# Substitutions in a nanobody against a Streptomyces acyl carrier protein

Target, an acyl carrier protein from an unclassified Streptomyces: MWDEQFDILLRKQLSFLSPDEPITGDMKMRDYGLDSLGVIELLAGLEAAYDVRFRDEALSLEIFETPDVLWNSLQRLR

Starting nanobody (VHH): QWQLVESGGGLVQAGGSLRLSCTASGFTYNFDVMGWYRQTAGNEREWVAAINTAGRTAYADSVKGRFTISRDNAKNTVYLQMNSLKPEDTAVYYCAAYLFRVDPGNRIRYYWGQGTPVTVSS

Co-folded model of the target and the binder:
Amino acid sequence: MWDEQFDILLRKQLSFLSPDEPITGDMKMRDYGLDSLGVIELLAGLEAAYDVRFRDEALSLEIFETPDVLWNSLQRLR
Amino acid sequence: QWQLVESGGGLVQAGGSLRLSCTASGFTYNFDVMGWYRQTAGNEREWVAAINTAGRTAYADSVKGRFTISRDNAKNTVYLQMNSLKPEDTAVYYCAAYLFRVDPGNRIRYYWGQGTPVTVSS
């Protein structure tokens, strides 16, 4: 389960998600409004908040498929 | 062979304006997202703004309403208009460019320029 900061950062980019709707680990983030610009904004936010760097080899569109995949990818960098 | 070249930096009084530009040369494709980061001495680079090929823009909260990003896709060039500059905007500004769906593995590849220094005096 991810922390509150991760949830806040994700919610900023999931523009189709209703304010009352929880983020679930298996939701397809692109179906909820994550686009190319949102990926970059989310990437920058995660690097700043968690003091990590996503290198080319770890950086693919697949890590942005679901919140669970992204969270697990982030934990591997910490 | 490839390079991102920033220009437009300099010394300016608080309240003033500067316009940065960055041209990507030696590439055979347009980038999916172009943008700007900045770095102060002793700190990590922080994201400033980004723009995609459709013209959708995003800004860090610290610059919203003061900075405007734009791009010329035909010239592979991105611009950052910086107005109402503050001393805390003093940094080296780096152009960044992102290419999505890079084989193998559907990777996101990104490139940095050399940076252009901006000093805002109080």

The site centred on a helical, largely hydrophobic patch of the target: Ser36, Leu37, Val39, Ile40 and Leu61. Binder Val33 (CDR1), Tyr98 and Phe100 (CDR3) covered it, while the CDR3 backbone hydrogen-bonded to target Leu59 and Leu61. Salt bridges joined binder Arg56 (CDR2) to target Asp35, and framework Glu44 to target Arg53.

Structures and binding outcomes alike were computed, and none was measured. Numbering is sequential along each chain, not by an antibody scheme. Each variant was compared with its parent, the best design up to that point.

## A50Y

In the prediction, A50Y seemed to hurt binding. Ala50 in CDR2 had only grazed target Leu37 and Ile40. Tyrosine packed against both, but framework Trp47 lost its contact with target Glu41. The large ring may have crowded the surrounding interface, and the starting design remained the parent.

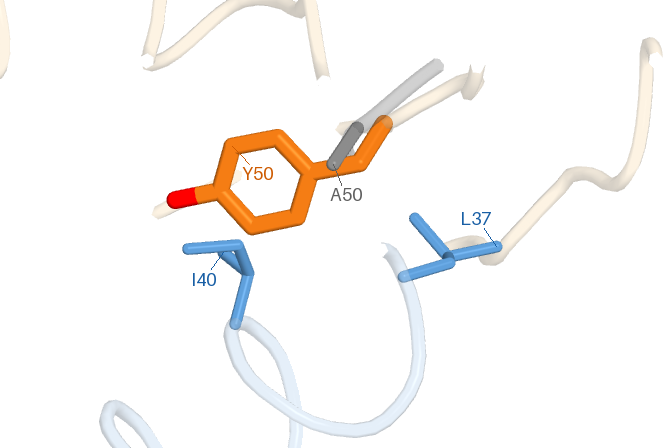
A50Y beside target Leu37 and Ile40, with the old side chain gray, the new one orange and target residues blue. Dashes in these pictures mark polar contacts in a single prediction; only those that persist from model to model count as bonds in the text.

## R56P and F100A

Applied together, R56P and F100A were predicted to be highly detrimental to binding. Proline removed the CDR2 salt bridge to target Asp35. Phe100 had rested against target Ser36, Val39, Ile40 and Leu61, whereas alanine only brushed Ser36 and Leu61. Either loss could explain the result, and neither substitution was kept.

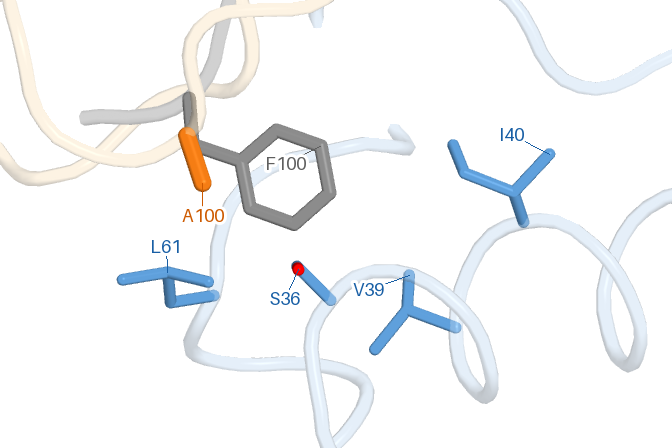
F100A with target Ser36, Val39, Ile40 and Leu61.

## P104S and G105S

Modelled binding after P104S and G105S remained comparable. In CDR3, Pro104 had made no persistent target contact, and Gly105 had only skimmed target Ser60 and Glu62. Neither serine engaged the target, suggesting that these positions contributed little directly. The parent was retained.

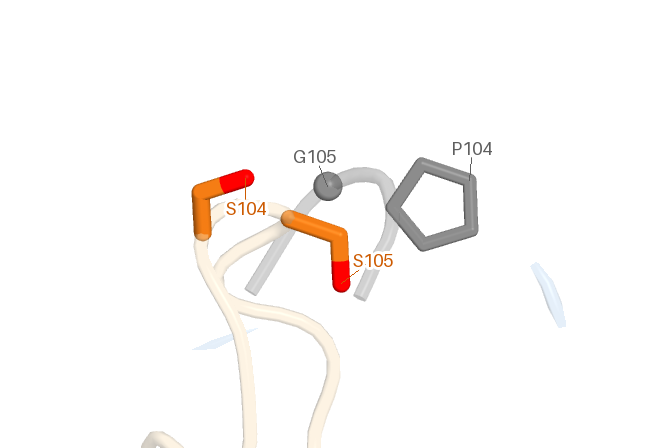
P104S and G105S, with no target residue near enough to be drawn.

## N52S and V102Y

N52S with V102Y rendered the nanobody a stronger predicted binder than its parent. Val102 in CDR3 had lacked a stable partner, but tyrosine reached target Arg30 and Leu61. In CDR2, Ser52 stayed at the fringe of the interface, as asparagine had. The added aromatic packing plausibly outweighed the loss of CDR3 hydrogen bonds to target Glu62 and Leu59, although neither substitution was tested alone. Both were carried forward.

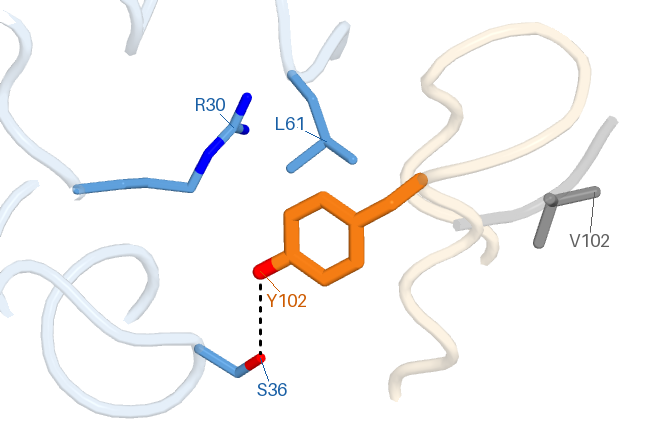
V102Y with target Arg30, Ser36 and Leu61, the old binder laid onto the new pose.

## Y98R

Y98R appeared to weaken computed binding. Like tyrosine, arginine at this CDR3 position lay against target Ile40, and the loop backbone even gained hydrogen bonds to target Leu59 and Ser60. The contacts alone did not explain the decline, but placing a charge against a hydrophobic side chain may have been costly. The parent kept Tyr98.

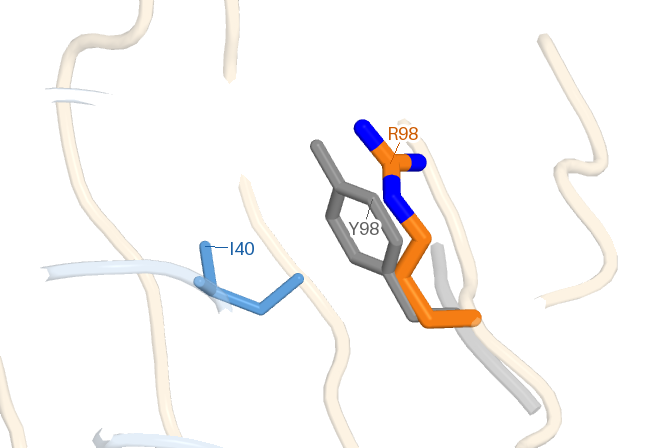
Y98R beside target Ile40.

## F100Q and I108Y

The variant with F100Q and I108Y was a weaker predicted hit than the parent. Of the target patch under Phe100, polar glutamine held only Leu61. Further along CDR3, Tyr108 kept target Leu61 and added Val39, while binder Tyr102 came away from target Arg30 and Leu61. A ring at 108 apparently could not stand in for one at 100, though the effects were not separated. Both were dropped.

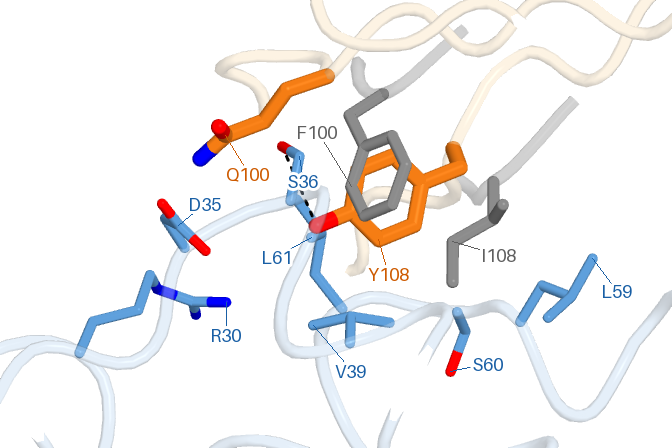
F100Q and I108Y among target residues including Ser36, Val39, Leu59 and Leu61.

## F100H and R101W

F100H with R101W seemed to impair binding in the model. His100 made no lasting target contact. Next to it, Arg101 had only brushed target Leu61, whereas tryptophan spread across target Arg30, Leu34, Ser36, Val39 and Leu61. Binder Val33 lost target Ile40, and binder Tyr102 lost target Leu61. The tryptophan's broad packing thus seemed to replace existing contacts more than add to them, and the parent stood.

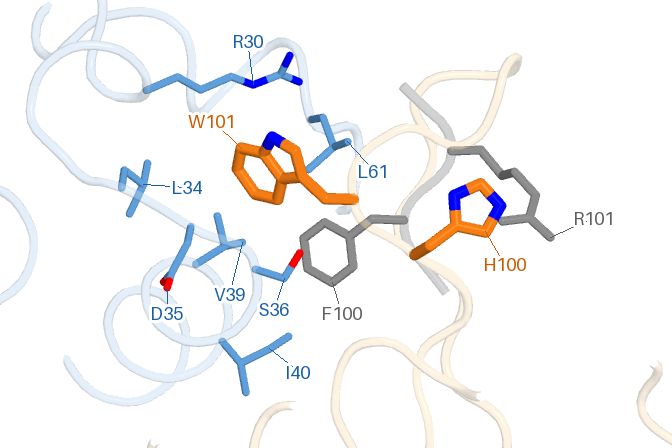
F100H and R101W with target residues including Arg30, Leu34, Ser36, Val39 and Leu61.

## A50I and Y102L

In this parent, A50I and Y102L were predicted to be severely damaging to binding. Ile50 pressed against target Leu37, Ile40 and Glu41, while binder Ala58 lost its hold on that leucine. Leu102 did not maintain the tyrosine's contacts with target Arg30 and Leu61. Crowding at 50, as suspected for A50Y, and lost packing at 102 may both have contributed. Neither substitution was adopted.

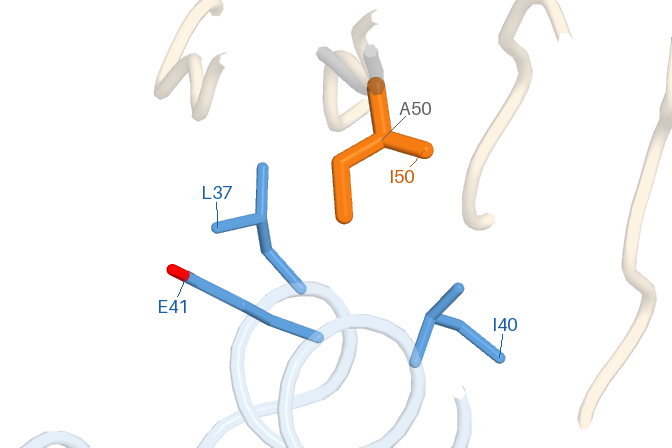
A50I with target Leu37, Ile40 and Glu41.

## I51P and Y110F

Computed binding after I51P and Y110F deteriorated sharply. In CDR3, Phe110 met target Leu59 just as tyrosine had, and Ile51 in CDR2 had only a marginal contact with target Leu37 to lose. These direct contacts explained little. Proline, which lacks a backbone NH, may have distorted the strand leading through CDR2, and binder Val33 did lose target Leu37. The pair was discarded.

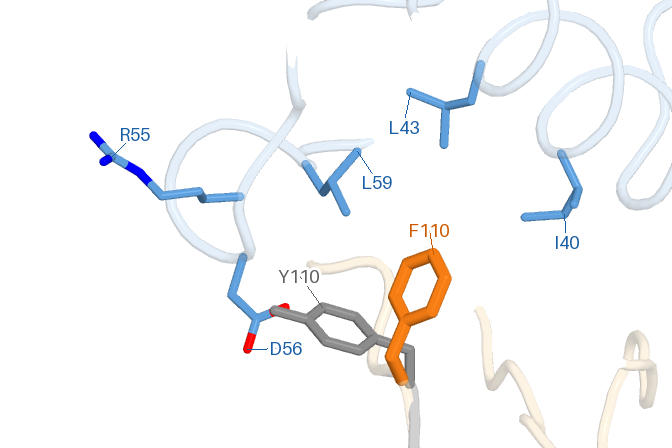
Y110F with target Ile40, Leu43, Arg55, Asp56 and Leu59.

## I51N and S52R

I51N with S52R left the binder about as potent as the parent in the prediction. Asn51, like isoleucine, scarcely reached target Leu37. Arg52 did much more than serine, forming a salt bridge to target Asp35, a hydrogen bond to Ser36 and packing against Leu37. However, binder Val33 lost target Leu37 and Ile40, so polar gains may have been offset by hydrophobic losses. The parent was unchanged.

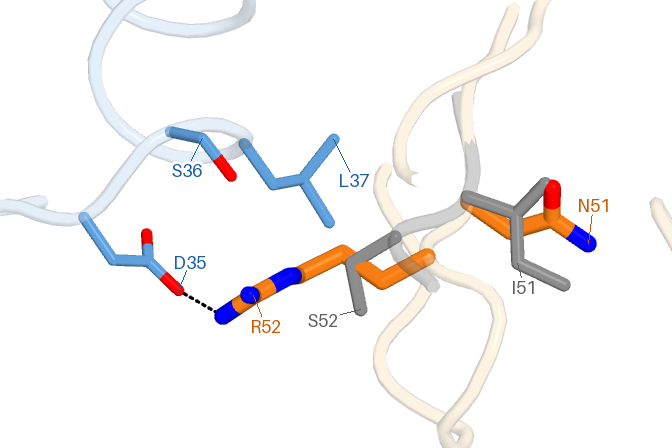
I51N and S52R with target Asp35, Ser36 and Leu37.

## Y98F

The variant with Y98F was a stronger predicted hit than the parent. Both rings lay against target Ile40, and no contact changed elsewhere. Removing the hydroxyl probably suited this hydrophobic spot, since burying a polar group costs its interactions with water. That reading also fitted the decline with arginine here. Phe98 was carried forward.

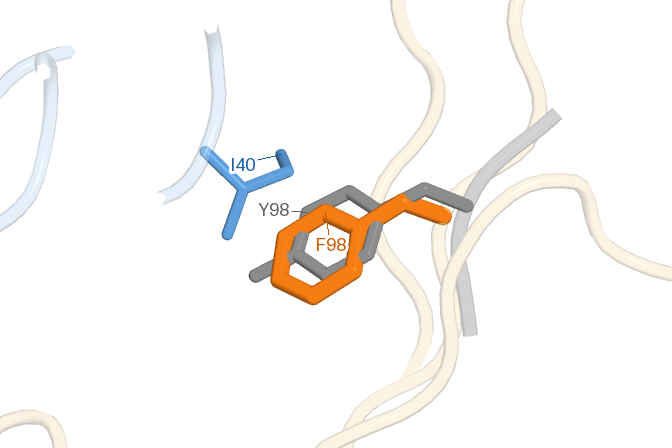
Y98F beside target Ile40.

## V33L and F100I

V33L with F100I seemed to reduce predicted binding. Leu33 in CDR1 preserved valine's contacts with target Ser36, Leu37 and Ile40. Ile100 retained target Ser36 and Leu61 but fell short of Val39 and Ile40, and binder Tyr102 lost target Leu61. This suggested that position 100 needed reach as well as hydrophobicity, although a cost from Leu33 could not be excluded. Neither was kept.

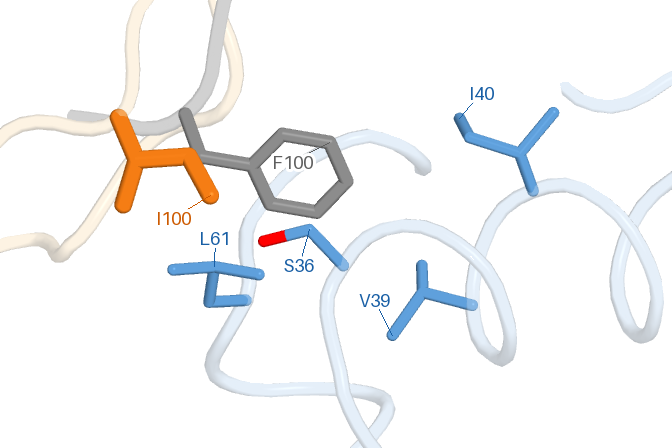
F100I with target Ser36, Val39, Ile40 and Leu61.

## R56Y and F100Y

Applied to the parent, R56Y and F100Y were predicted to be strongly detrimental to binding. The variant could not be placed reliably on the target, so its contacts were unknown. Tyr56 lacked the charge that had paired with target Asp35, and Tyr100 added a hydroxyl to a ring that had sat on the hydrophobic patch. Either might have been responsible, and both were dropped.

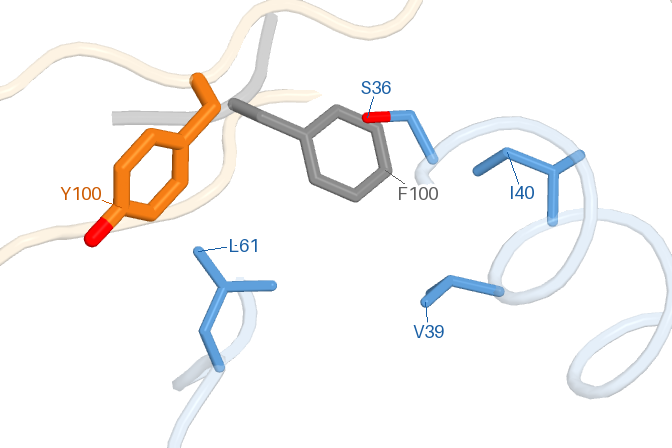
F100Y with target Ser36, Val39, Ile40 and Leu61, the variant laid onto the parent's pose.

## T57A

Predicted binding after T57A stayed about level. Threonine and alanine at this CDR2 position both made only glancing contact with target Leu37, and other contacts were unaffected. The side chain appeared to matter little, and the parent kept Thr57.

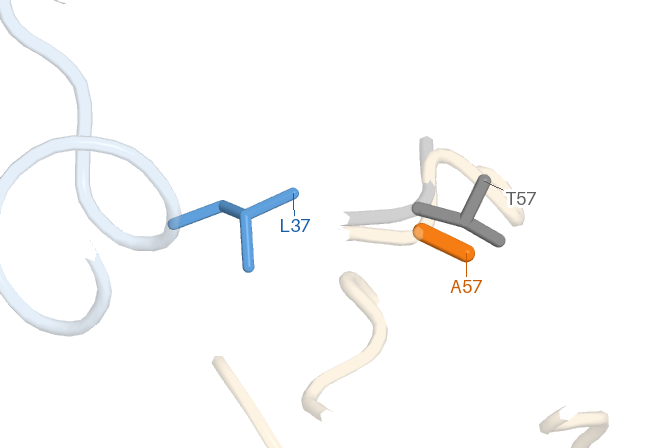
T57A beside target Leu37.

## R56Y and I108K

R56Y with I108K made the binder far less potent in the model. No trustworthy pose emerged, leaving only the parent's contacts to reason from. Arg56 had paired with target Asp35 and leaned on Leu37, while binder Ile108 had packed against target Leu61 and made a backbone hydrogen bond to Leu59. Losing the salt bridge or bringing a charge near these leucines could each have been harmful. The parent was retained.

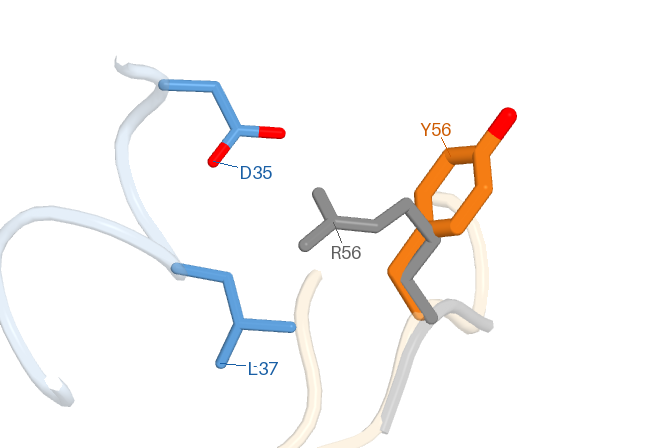
R56Y with target Asp35 and Leu37, the variant laid onto the parent's pose.

## L99K and Y110A

The variant with L99K and Y110A was a stronger computed hit than the parent. Neither leucine nor lysine at CDR3 position 99 held a target contact. In this parent, Tyr110 had lain along the target loop from Asp56 to Leu59, with a backbone hydrogen bond to Glu57. Alanine kept only target Asp56, which framework Trp112 now both packed against and hydrogen-bonded. Removing the ring may have let that loop settle differently, though an indirect effect of Lys99 remained possible. Both were kept.

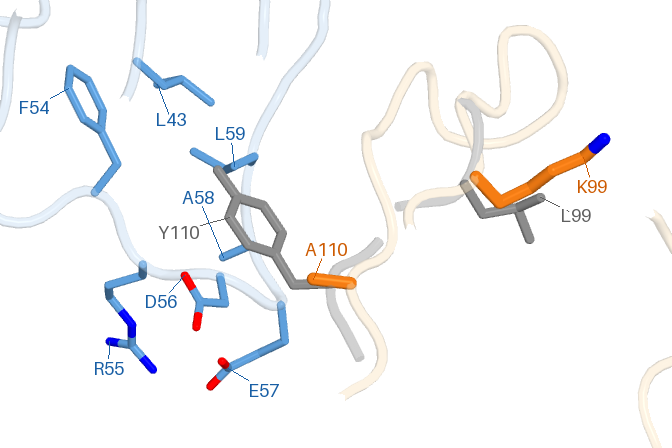
L99K and Y110A with target residues including Asp56, Glu57, Ala58 and Leu59.

## The resulting design

The best design combined N52S, Y98F, L99K, V102Y and Y110A. It was predicted to bind far better than the starting nanobody, with a confidently modelled interface.

Final sequence: QWQLVESGGGLVQAGGSLRLSCTASGFTYNFDVMGWYRQTAGNEREWVAAISTAGRTAYADSVKGRFTISRDNAKNTVYLQMNSLKPEDTAVYYCAAFKFRYDPGNRIRAYWGQGTPVTVSS

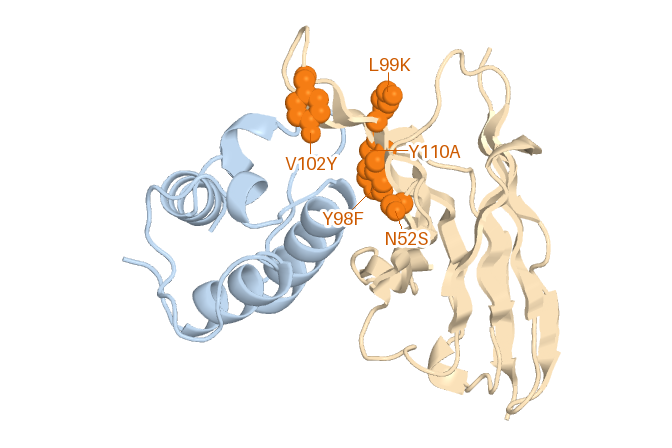
The whole final complex, with the target pale blue, the binder pale orange and side chains that differ from the start as orange spheres.

## What the predictions favor for this target

The predictions favored aromatic cover over the target's hydrophobic patch: binder Phe98 on target Ile40, Phe100 across target Ser36, Val39, Ile40 and Leu61, and Tyr102 on target Arg30 and Leu61. Only the gain from Phe98 was isolated, but every variant that replaced Phe100 fared worse. Binder Val33, Trp47 and Ala58 supplied the surrounding packing.

Around this core, the favored design kept complementary charges, with binder Arg56 facing target Asp35 and binder Glu44 facing target Arg53. CDR3 residues 106 to 109 hydrogen-bonded to the target backbone between Glu57 and Leu61, and a small residue at binder position 110 accompanied Trp112 reaching target Asp56.

On the binder, the predictions argued against bulk at 50 and a positive charge at 98. Less certainly, because the substitutions came in pairs, they also disfavored replacing Arg56, Phe100, Tyr102 or Ile108, or putting proline in CDR2. Extra contacts did not reliably improve predicted binding, especially when existing hydrophobic packing was lost in exchange.